Side-chain changes in a minibinder against a halobacterial metallophosphoesterase

The binder covers a patch of β-strands and adjoining loops on a metallophosphoesterase from Halobacteria, a surface that mixes aliphatic, aromatic and polar side chains. Nothing was tested experimentally, so all structures and effects on binding are a model's predictions.

Target sequence: MIYVVSDLHLEHGNIIEYCDRPFESVGEMNRTLVENWNDVVGPNDTVLFLGDLVPFEDREHVVLNWLDELEGTIVFVEGNHDEAIPITSHEFLTYETTNVDLYLTHYPRDIPDDWNGWGIYGHHHNNDVERYPFVDPAKRRINASVELVGFEPVPIPELVGYIEEKRHLVVRPGTEREDALQSSL

Starting binder, 70 residues: MKEEVEEKIKELLKKKGLELRKMNILKIANPDEVLVVINYTKKDSKEINTAVITFDLKKMKAVKETYKIR

Backbone model:
């Protein structure tokens, strides 16, 4: 299976308040993000990660330690802070599906104006969901920022389903229930 | 192109005693290269493994290989 996700921001305590993430501490956030990833991503799966794994890239060993905890094979697209990352990264990827061609990058502005398929991006989180919703069929764009997708990687076939149905979605279905944080995990 | 790349990947794996199970191609910024994401098995094994191969389309050969061994 091939998955997509962006902007985990592991180790970034301030992101919790900045993006209204439903965690009480950076320790809880990190554990939950890793558990969510490993609950869906198996050892034979691939994740196209669209940037910003750890915001403090001057801590190279921290990045490597987190990569060891995440299941599957990760293909990296370069984010804001990725020049110091000790692994191969790419400015963008394209992926051809049966029904649609995908352009995968960190910044939506980097998607070519003449791209005939759909673009998938990150960077914007949940900061402007009117402009950067989860699925925007009018613009042929998907925001795969972790806040919009239930804090887990999303299978590409699920995204293709939304594309084919031409659904406008502010967030991934099922994530709205988690805003009511009543769980005692 | 996809069929030619697949044939070369099968040859590469055969030299290592490996069998190709699945292949996906990702295009990257360098138009002369592709990423080939593969699932493979050791000969006569049911255990599926994954690798990422950077493949040169002009030379028709792998130029970087990352195997995840279990």
């Amino acid at each position: 299976m091939i998955y997509v996700v962006s902007d985990l921001h592991l180790e970034h305590g301030n992101i919790i308040e900045y993006c209204d993430r439903p965690f009480e501490s950076v320790g809880e956030m990190n554990r939950t993000l890793v558990e969510n990833w490993n609950d869906v991503v198996g050892p034979n799966d691939t994740v196209l990660f669209l940037g910003d794994l750890v915001p403090f890239e001057d801590r190279e060993h921290v990045v490597l330690n987190w990569l060891d905890e995440l299941e599957g094979t990760i293909v990296f697209v370069e984010g804001n802070h990725d020049e110091a990352i000790p692994i191969t990264s790419h400015e963008f990827l394209t992926y051809e599906t049966t029904n649609v061609d995908l352009y995968l990058t960190h910044y939506p502005r980097d998607i070519p104006d003449d791209w005939n398929g759909w673009g998938i991006y990150g960077h914007h989180h949940n900061n402007d969901v009117e402009r950067y919703p989860f699925v925007d069929p009018a613009k042929r764009r998907i925001n795969a920022s972790v806040e919009l997708v239930g804090f887990e990687p999303v299978p590409i076939p699920e995204l293709v389903g939304y594309i084919e149905e031409k659904r406008h979605l502010v967030v991934r279905p099922g994530t709205e229930r988690e805003d009511a944080l009543q769980s005692s995990l | 192109m996809k069929e030619e790349v697949e044939e070369k990947i099968k040859e590469l794996l055969k030299k290592k005693g490996l069998e190709l199970r699945k292949m996906n191609i990702l295009k990257i910024a360098n138009p002369d290269e592709v990423l080939v994401v593969i699932n493979y098995t050791k000969k006569d094994s049911k255990e599926i493994n994954t690798a990422v191969i950077t493949f040169d389309l002009k030379k028709m050969k792998a130029v970087k290989e990352t195997y995840k061994i279990r």

All changes are to the binder. Each trial is compared with the incumbent, the best design up to that point.

Trial 1. Lysine 27 goes to histidine and alanine 29 to valine. Lys27, in the first strand, makes a backbone hydrogen bond with target Thr94 and a salt bridge with Glu96; Ala29, in a loop, rests on target Phe92. The pair is computed to be strongly unfavorable. His27 keeps only the backbone bond, while Val29 meets target Glu91 and Phe92. Lost charge pairing or crowding at the loop could be responsible.

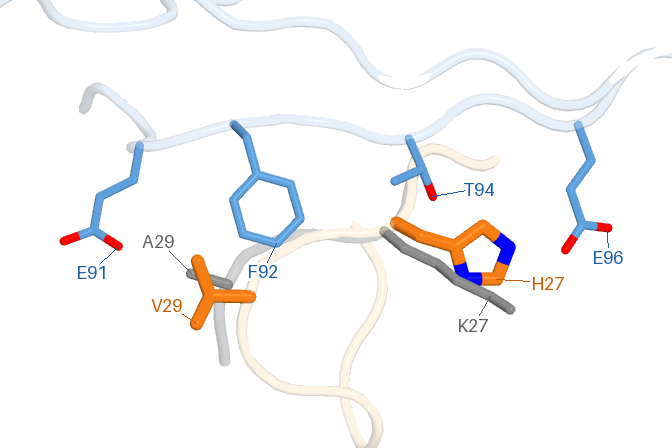
Lysine 27 to histidine and alanine 29 to valine near target Glu91, Phe92, Thr94 and Glu96, with old side chains gray, new ones orange and target residues blue. Here and below, any dashes link polar atoms that lie close in one sampled model; the text counts only contacts that most of the models share.

Trial 2. Leucine 35, which lies against target His90 from the second strand, changes to tyrosine, and arginine 70, paired with target Glu71, to valine. The computed effect is strongly unfavorable. The binder shifts, with Tyr35 reaching target Val75 as well as His90 and Val70 making no lasting contact. The larger ring or the missing salt bridge may displace it.

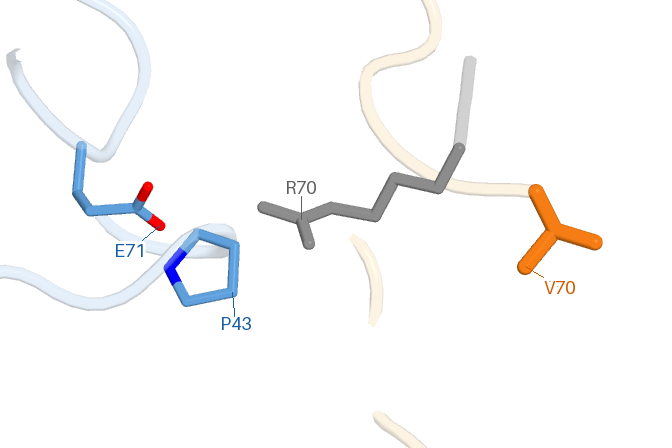
Arginine 70 to valine, with target Pro43 and Glu71.

Trial 3. The changes are lysine 27 to valine, at the contact with target Thr94 and Glu96, and asparagine 49 to tyrosine, where the third strand grazes target Asn44. Together they are computed to be unfavorable. Tyr49 remains marginal, and Val27 retains the backbone bond without the salt bridge, making position 27 the likelier cause.

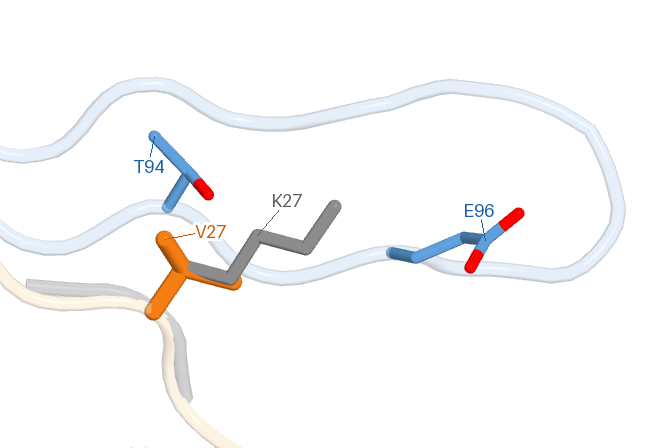
Lysine 27 to valine, with target Thr94 and Glu96.

Trial 4. Leucine 26 to asparagine is combined with threonine 50 to glutamine. Leu26 nestles among target Leu48, Val75 and Tyr95, and Thr50 sits on target Thr73. This variant is computed to be highly unfavorable, and its position on the target cannot be predicted reliably. An amide probably suits the hydrophobic patch poorly, and glutamine may be too long.

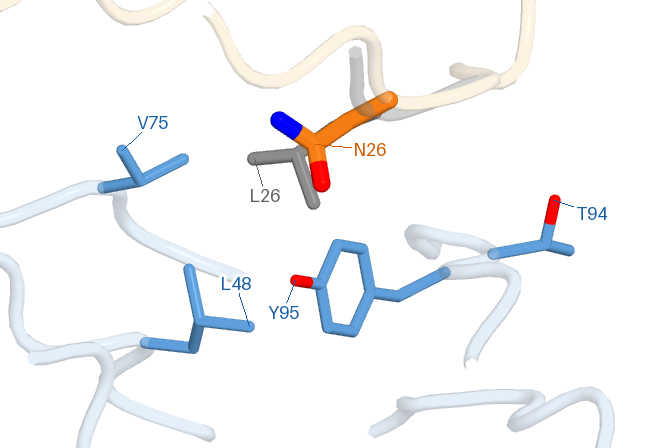
Leucine 26 to asparagine, overlaid on the earlier pose, with target Leu48, Val75, Thr94 and Tyr95.

Trial 5. Isoleucine 28, a loop residue touching target His90, becomes phenylalanine; asparagine 39, hydrogen-bonded to the backbone of target Asn44, becomes alanine. The outcome is computed to be unfavorable. Phe28 stays on His90 and binder Thr50 gains contact with Asn44, but Ala39 disengages. Its methyl group cannot hydrogen-bond, which may explain the cost.

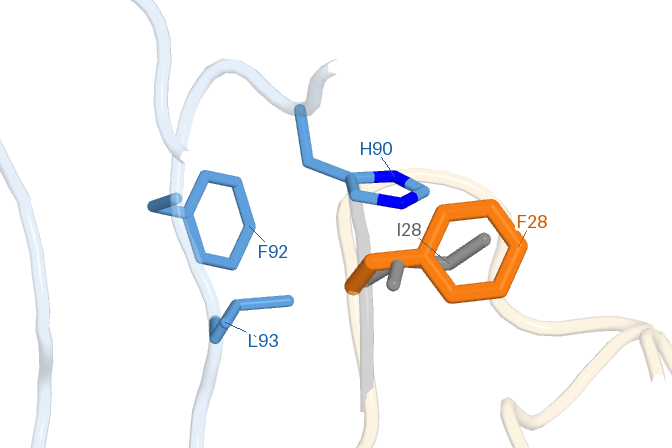
Isoleucine 28 to phenylalanine, with target His90, Phe92 and Leu93.

Trial 6. Lysine 27 to methionine alters the partner of target Thr94 and Glu96, and lysine 64 to tyrosine alters the fourth strand's hydrogen bond to target Thr88. These changes are computed to be unfavorable. Met27 holds only the backbone bond, and Tyr64 finds no stable partner. New packing of binder Val52 on target Thr73 and Val75 apparently cannot offset two lost polar interactions.

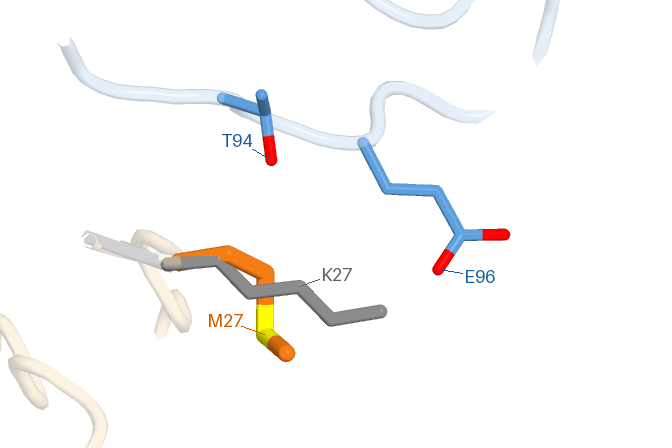
Lysine 27 to methionine, with target Thr94 and Glu96.

Trial 7. Alanine 29, on target Phe92, changes to isoleucine, and arginine 70, opposite target Glu71, to tyrosine. The result is computed to be strongly unfavorable. The binder adopts a different pose, with Ile29 off the target and Tyr70 against target Glu96. Added bulk at 29 or lost charge at 70 may undermine the original arrangement.

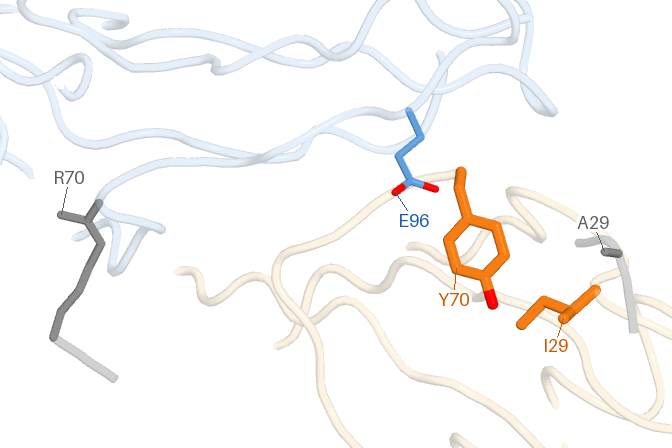
Alanine 29 to isoleucine and arginine 70 to tyrosine near target Glu96, with the old binder overlaid on the new pose.

Trial 8. The same contacts, with target Phe92 and Glu71, are varied by changing alanine 29 to glycine and arginine 70 to lysine. This combination is computed to be unfavorable. Gly29 scarcely reaches Phe92, and Lys70 merely brushes target Asp68. Alanine's methyl group may matter, and positive charge alone does not preserve the salt bridge here.

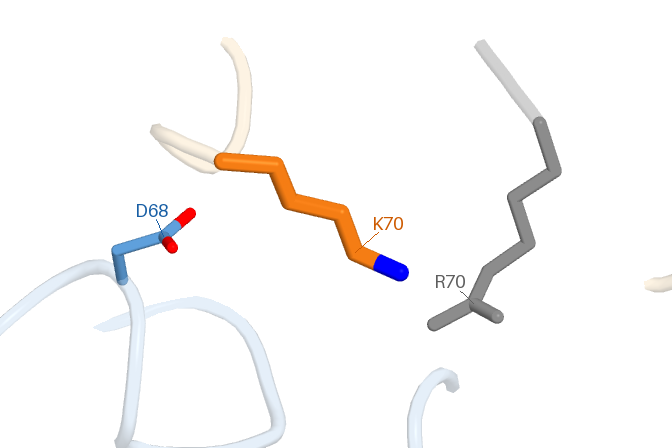
Arginine 70 to lysine near target Asp68, with the old binder overlaid on the new pose.

Trial 9. Valine 37 to tyrosine accompanies threonine 50 to methionine. The original residues contact target Thr46 and Thr73, respectively. The computed outcome is highly unfavorable, and no dependable pose emerges. Both replacements are larger, suggesting limited room over these threonines.

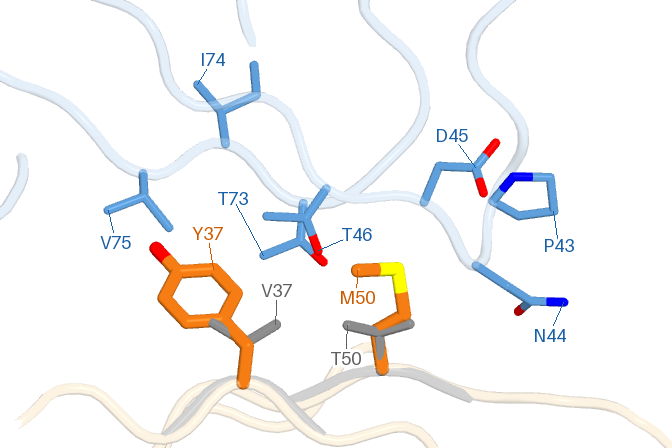
Valine 37 to tyrosine and threonine 50 to methionine, overlaid on the earlier pose, near target Asn44, Thr46, Thr73 and Val75.

Trial 10. Isoleucine 48, in a loop against target Asn44, changes to glutamate, and threonine 50, on target Thr73, to serine. The pair is computed to be favorable, and both changes are carried forward. Glu48 still touches Asn44. Ser50 contacts it too, and hydrogen-bonds with target Thr73 and the backbones of Pro43 and Asp45. Binder Val52 gains target Thr73 and Val75, while Leu26 loses target Leu48. The smaller serine may let the strand settle closer, although its contribution is not isolated.

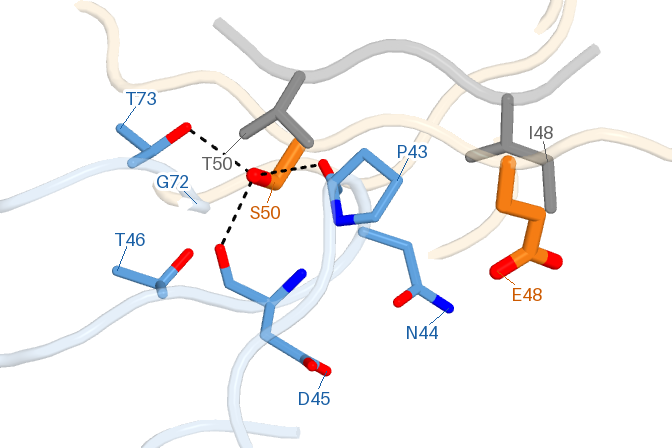
Threonine 50 to serine and isoleucine 48 to glutamate, near target Pro43, Asn44, Asp45 and Thr73.

Trial 11. In the new incumbent, leucine 35 goes to glutamate and lysine 64 to histidine, affecting contacts with target His90 and Thr88. The effect is computed to be strongly unfavorable. Glu35 stays against His90 and adds a hydrogen bond to it, but His64 loses Thr88. Partly burying a carboxylate may cost more than that bond returns, and histidine may lack lysine's reach.

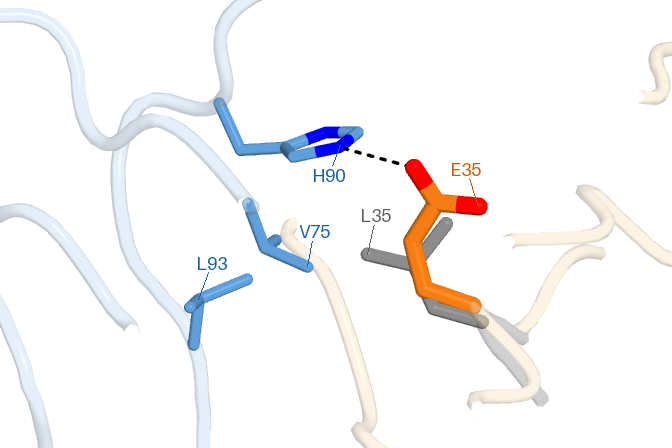
Leucine 35 to glutamate, with target Val75, His90 and Leu93.

Trial 12. Glutamate 48, beside target Asn44, becomes leucine, and serine 50, bonded to target Pro43, Asp45 and Thr73, becomes lysine. Together these are computed to be highly unfavorable. Leu48 keeps the Asn44 contact. Lys50 lies against target Pro43, Gly72 and Thr73 but hydrogen-bonds only to the Pro43 backbone, and binder Lys64 loses target Thr88. A long side chain again seems ill suited to position 50.

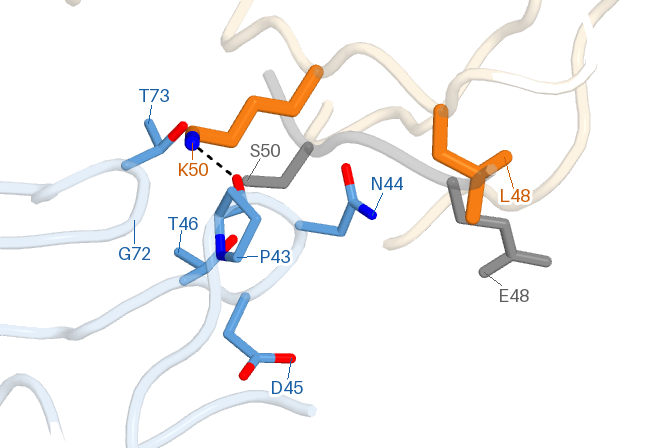
Serine 50 to lysine and glutamate 48 to leucine, near target Pro43, Asn44, Gly72 and Thr73.

Trial 13. Isoleucine 25, which only skims target Thr94 and Tyr95, changes to proline, and alanine 29, on target Phe92, to glycine. The computed result is strongly unfavorable. Pro25 remains peripheral, Gly29 has little contact with Phe92, and binder Ser50 loses part of its hydrogen-bond network. Proline lacks a backbone NH and may distort the first strand, compounding the loss of the methyl group.

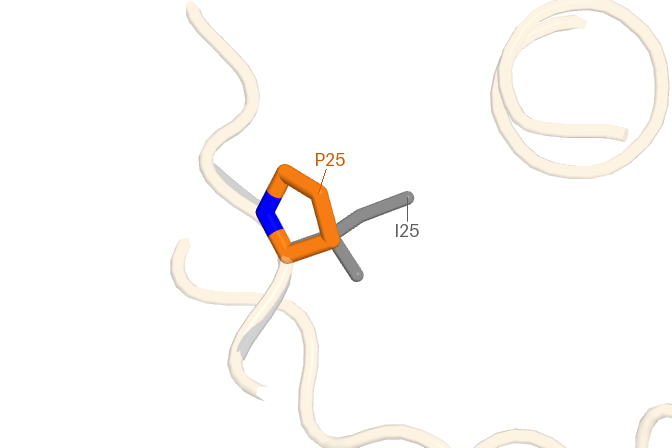
Isoleucine 25 to proline, with no target residue near enough to be drawn.

Trial 14. Isoleucine 28 to tyrosine is paired with asparagine 49 to aspartate. Ile28 contacts target His90, and Asn49 lightly touches target Pro43 and Asn44. This variant is computed to be unfavorable. The local contacts persist, but binder Ser50 loses backbone bonds and Arg70 its salt bridge with target Glu71. The contacts do not reveal which change causes these losses.

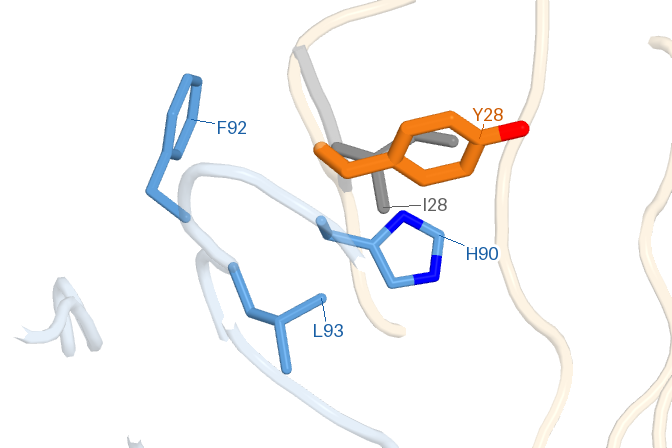
Isoleucine 28 to tyrosine, with target His90, Phe92 and Leu93.

Trial 15. Leucine 26, now resting on target Tyr95 alone, changes to phenylalanine, and lysine 68, now without a stable partner, to arginine. The combination is computed to be favorable and becomes the incumbent. Phe26 spans target Leu48 and Tyr95, while Arg68 stays unengaged. Binder Leu35 gains target Val75 and Val37 gains target Thr73, though Ser50 gives up Pro43 and Asn44. Better filling of the hydrophobic patch is a plausible, though not isolated, cause.

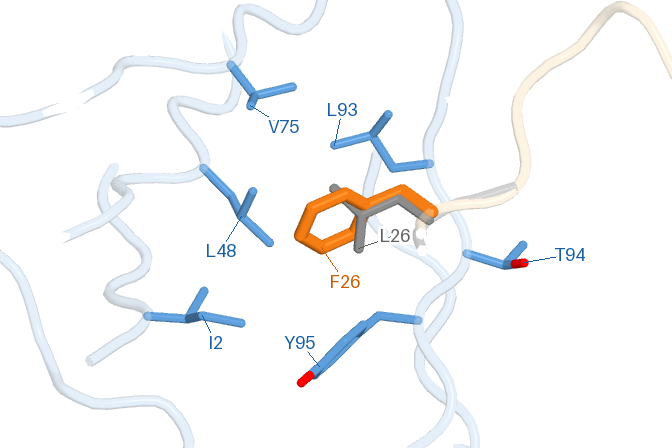
Leucine 26 to phenylalanine, among target Ile2, Leu48, Val75 and Tyr95.

Trial 16. Methionine 1, which has no persistent target contact, goes to glycine, and asparagine 49, grazing target Asn44, to phenylalanine. The pair is computed to be essentially neutral, so the incumbent stands. Neither replacement engages the target further, which may explain the tolerance. Binder Lys2 gains a salt bridge with target Glu96 without evident net benefit.

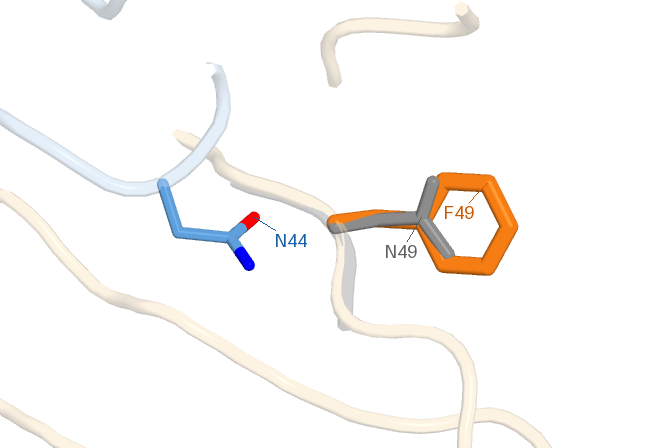
Asparagine 49 to phenylalanine, beside target Asn44.

The best design is that of trial 15, carrying Phe26, Glu48, Ser50 and Arg68. It is computed to be far more favorable than the start, and its interface is predicted with confidence.

Final binder: MKEEVEEKIKELLKKKGLELRKMNIFKIANPDEVLVVINYTKKDSKEENSAVITFDLKKMKAVKETYRIR

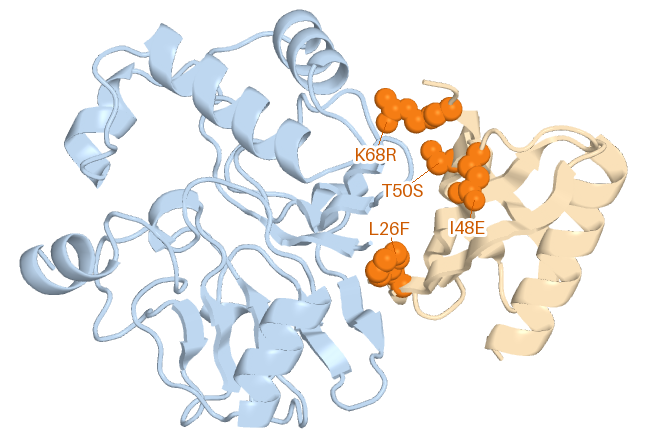
The final complex, with the target pale blue, the binder pale orange and side chains that differ from the start as orange spheres.

Because every trial pairs two changes, individual preferences are inferences. The predictions favor a hydrophobic center: binder Phe26 on target Leu48 and Tyr95, Leu35 on Val75 and His90, Val37 on Thr46 and Thr73, Ile28 on His90, and the small Ala29 on Phe92. Around it they favor hydrogen bonds, from binder Asn24 to target Tyr95, Asn39 to the Asn44 backbone, Ser50 to Thr73 and Lys64 to Thr88, plus backbone pairing of Lys27 with Thr94. Lys27 and Arg70 appear worth keeping, since every variant replacing either fares worse, although their salt bridges are not evident in the final model.

The predictions disfavor long side chains at binder position 50, asparagine at 26, glutamate at 35, aromatic rings at 28, 35 and 37, proline at 25, and either enlarging or removing the methyl group at 29.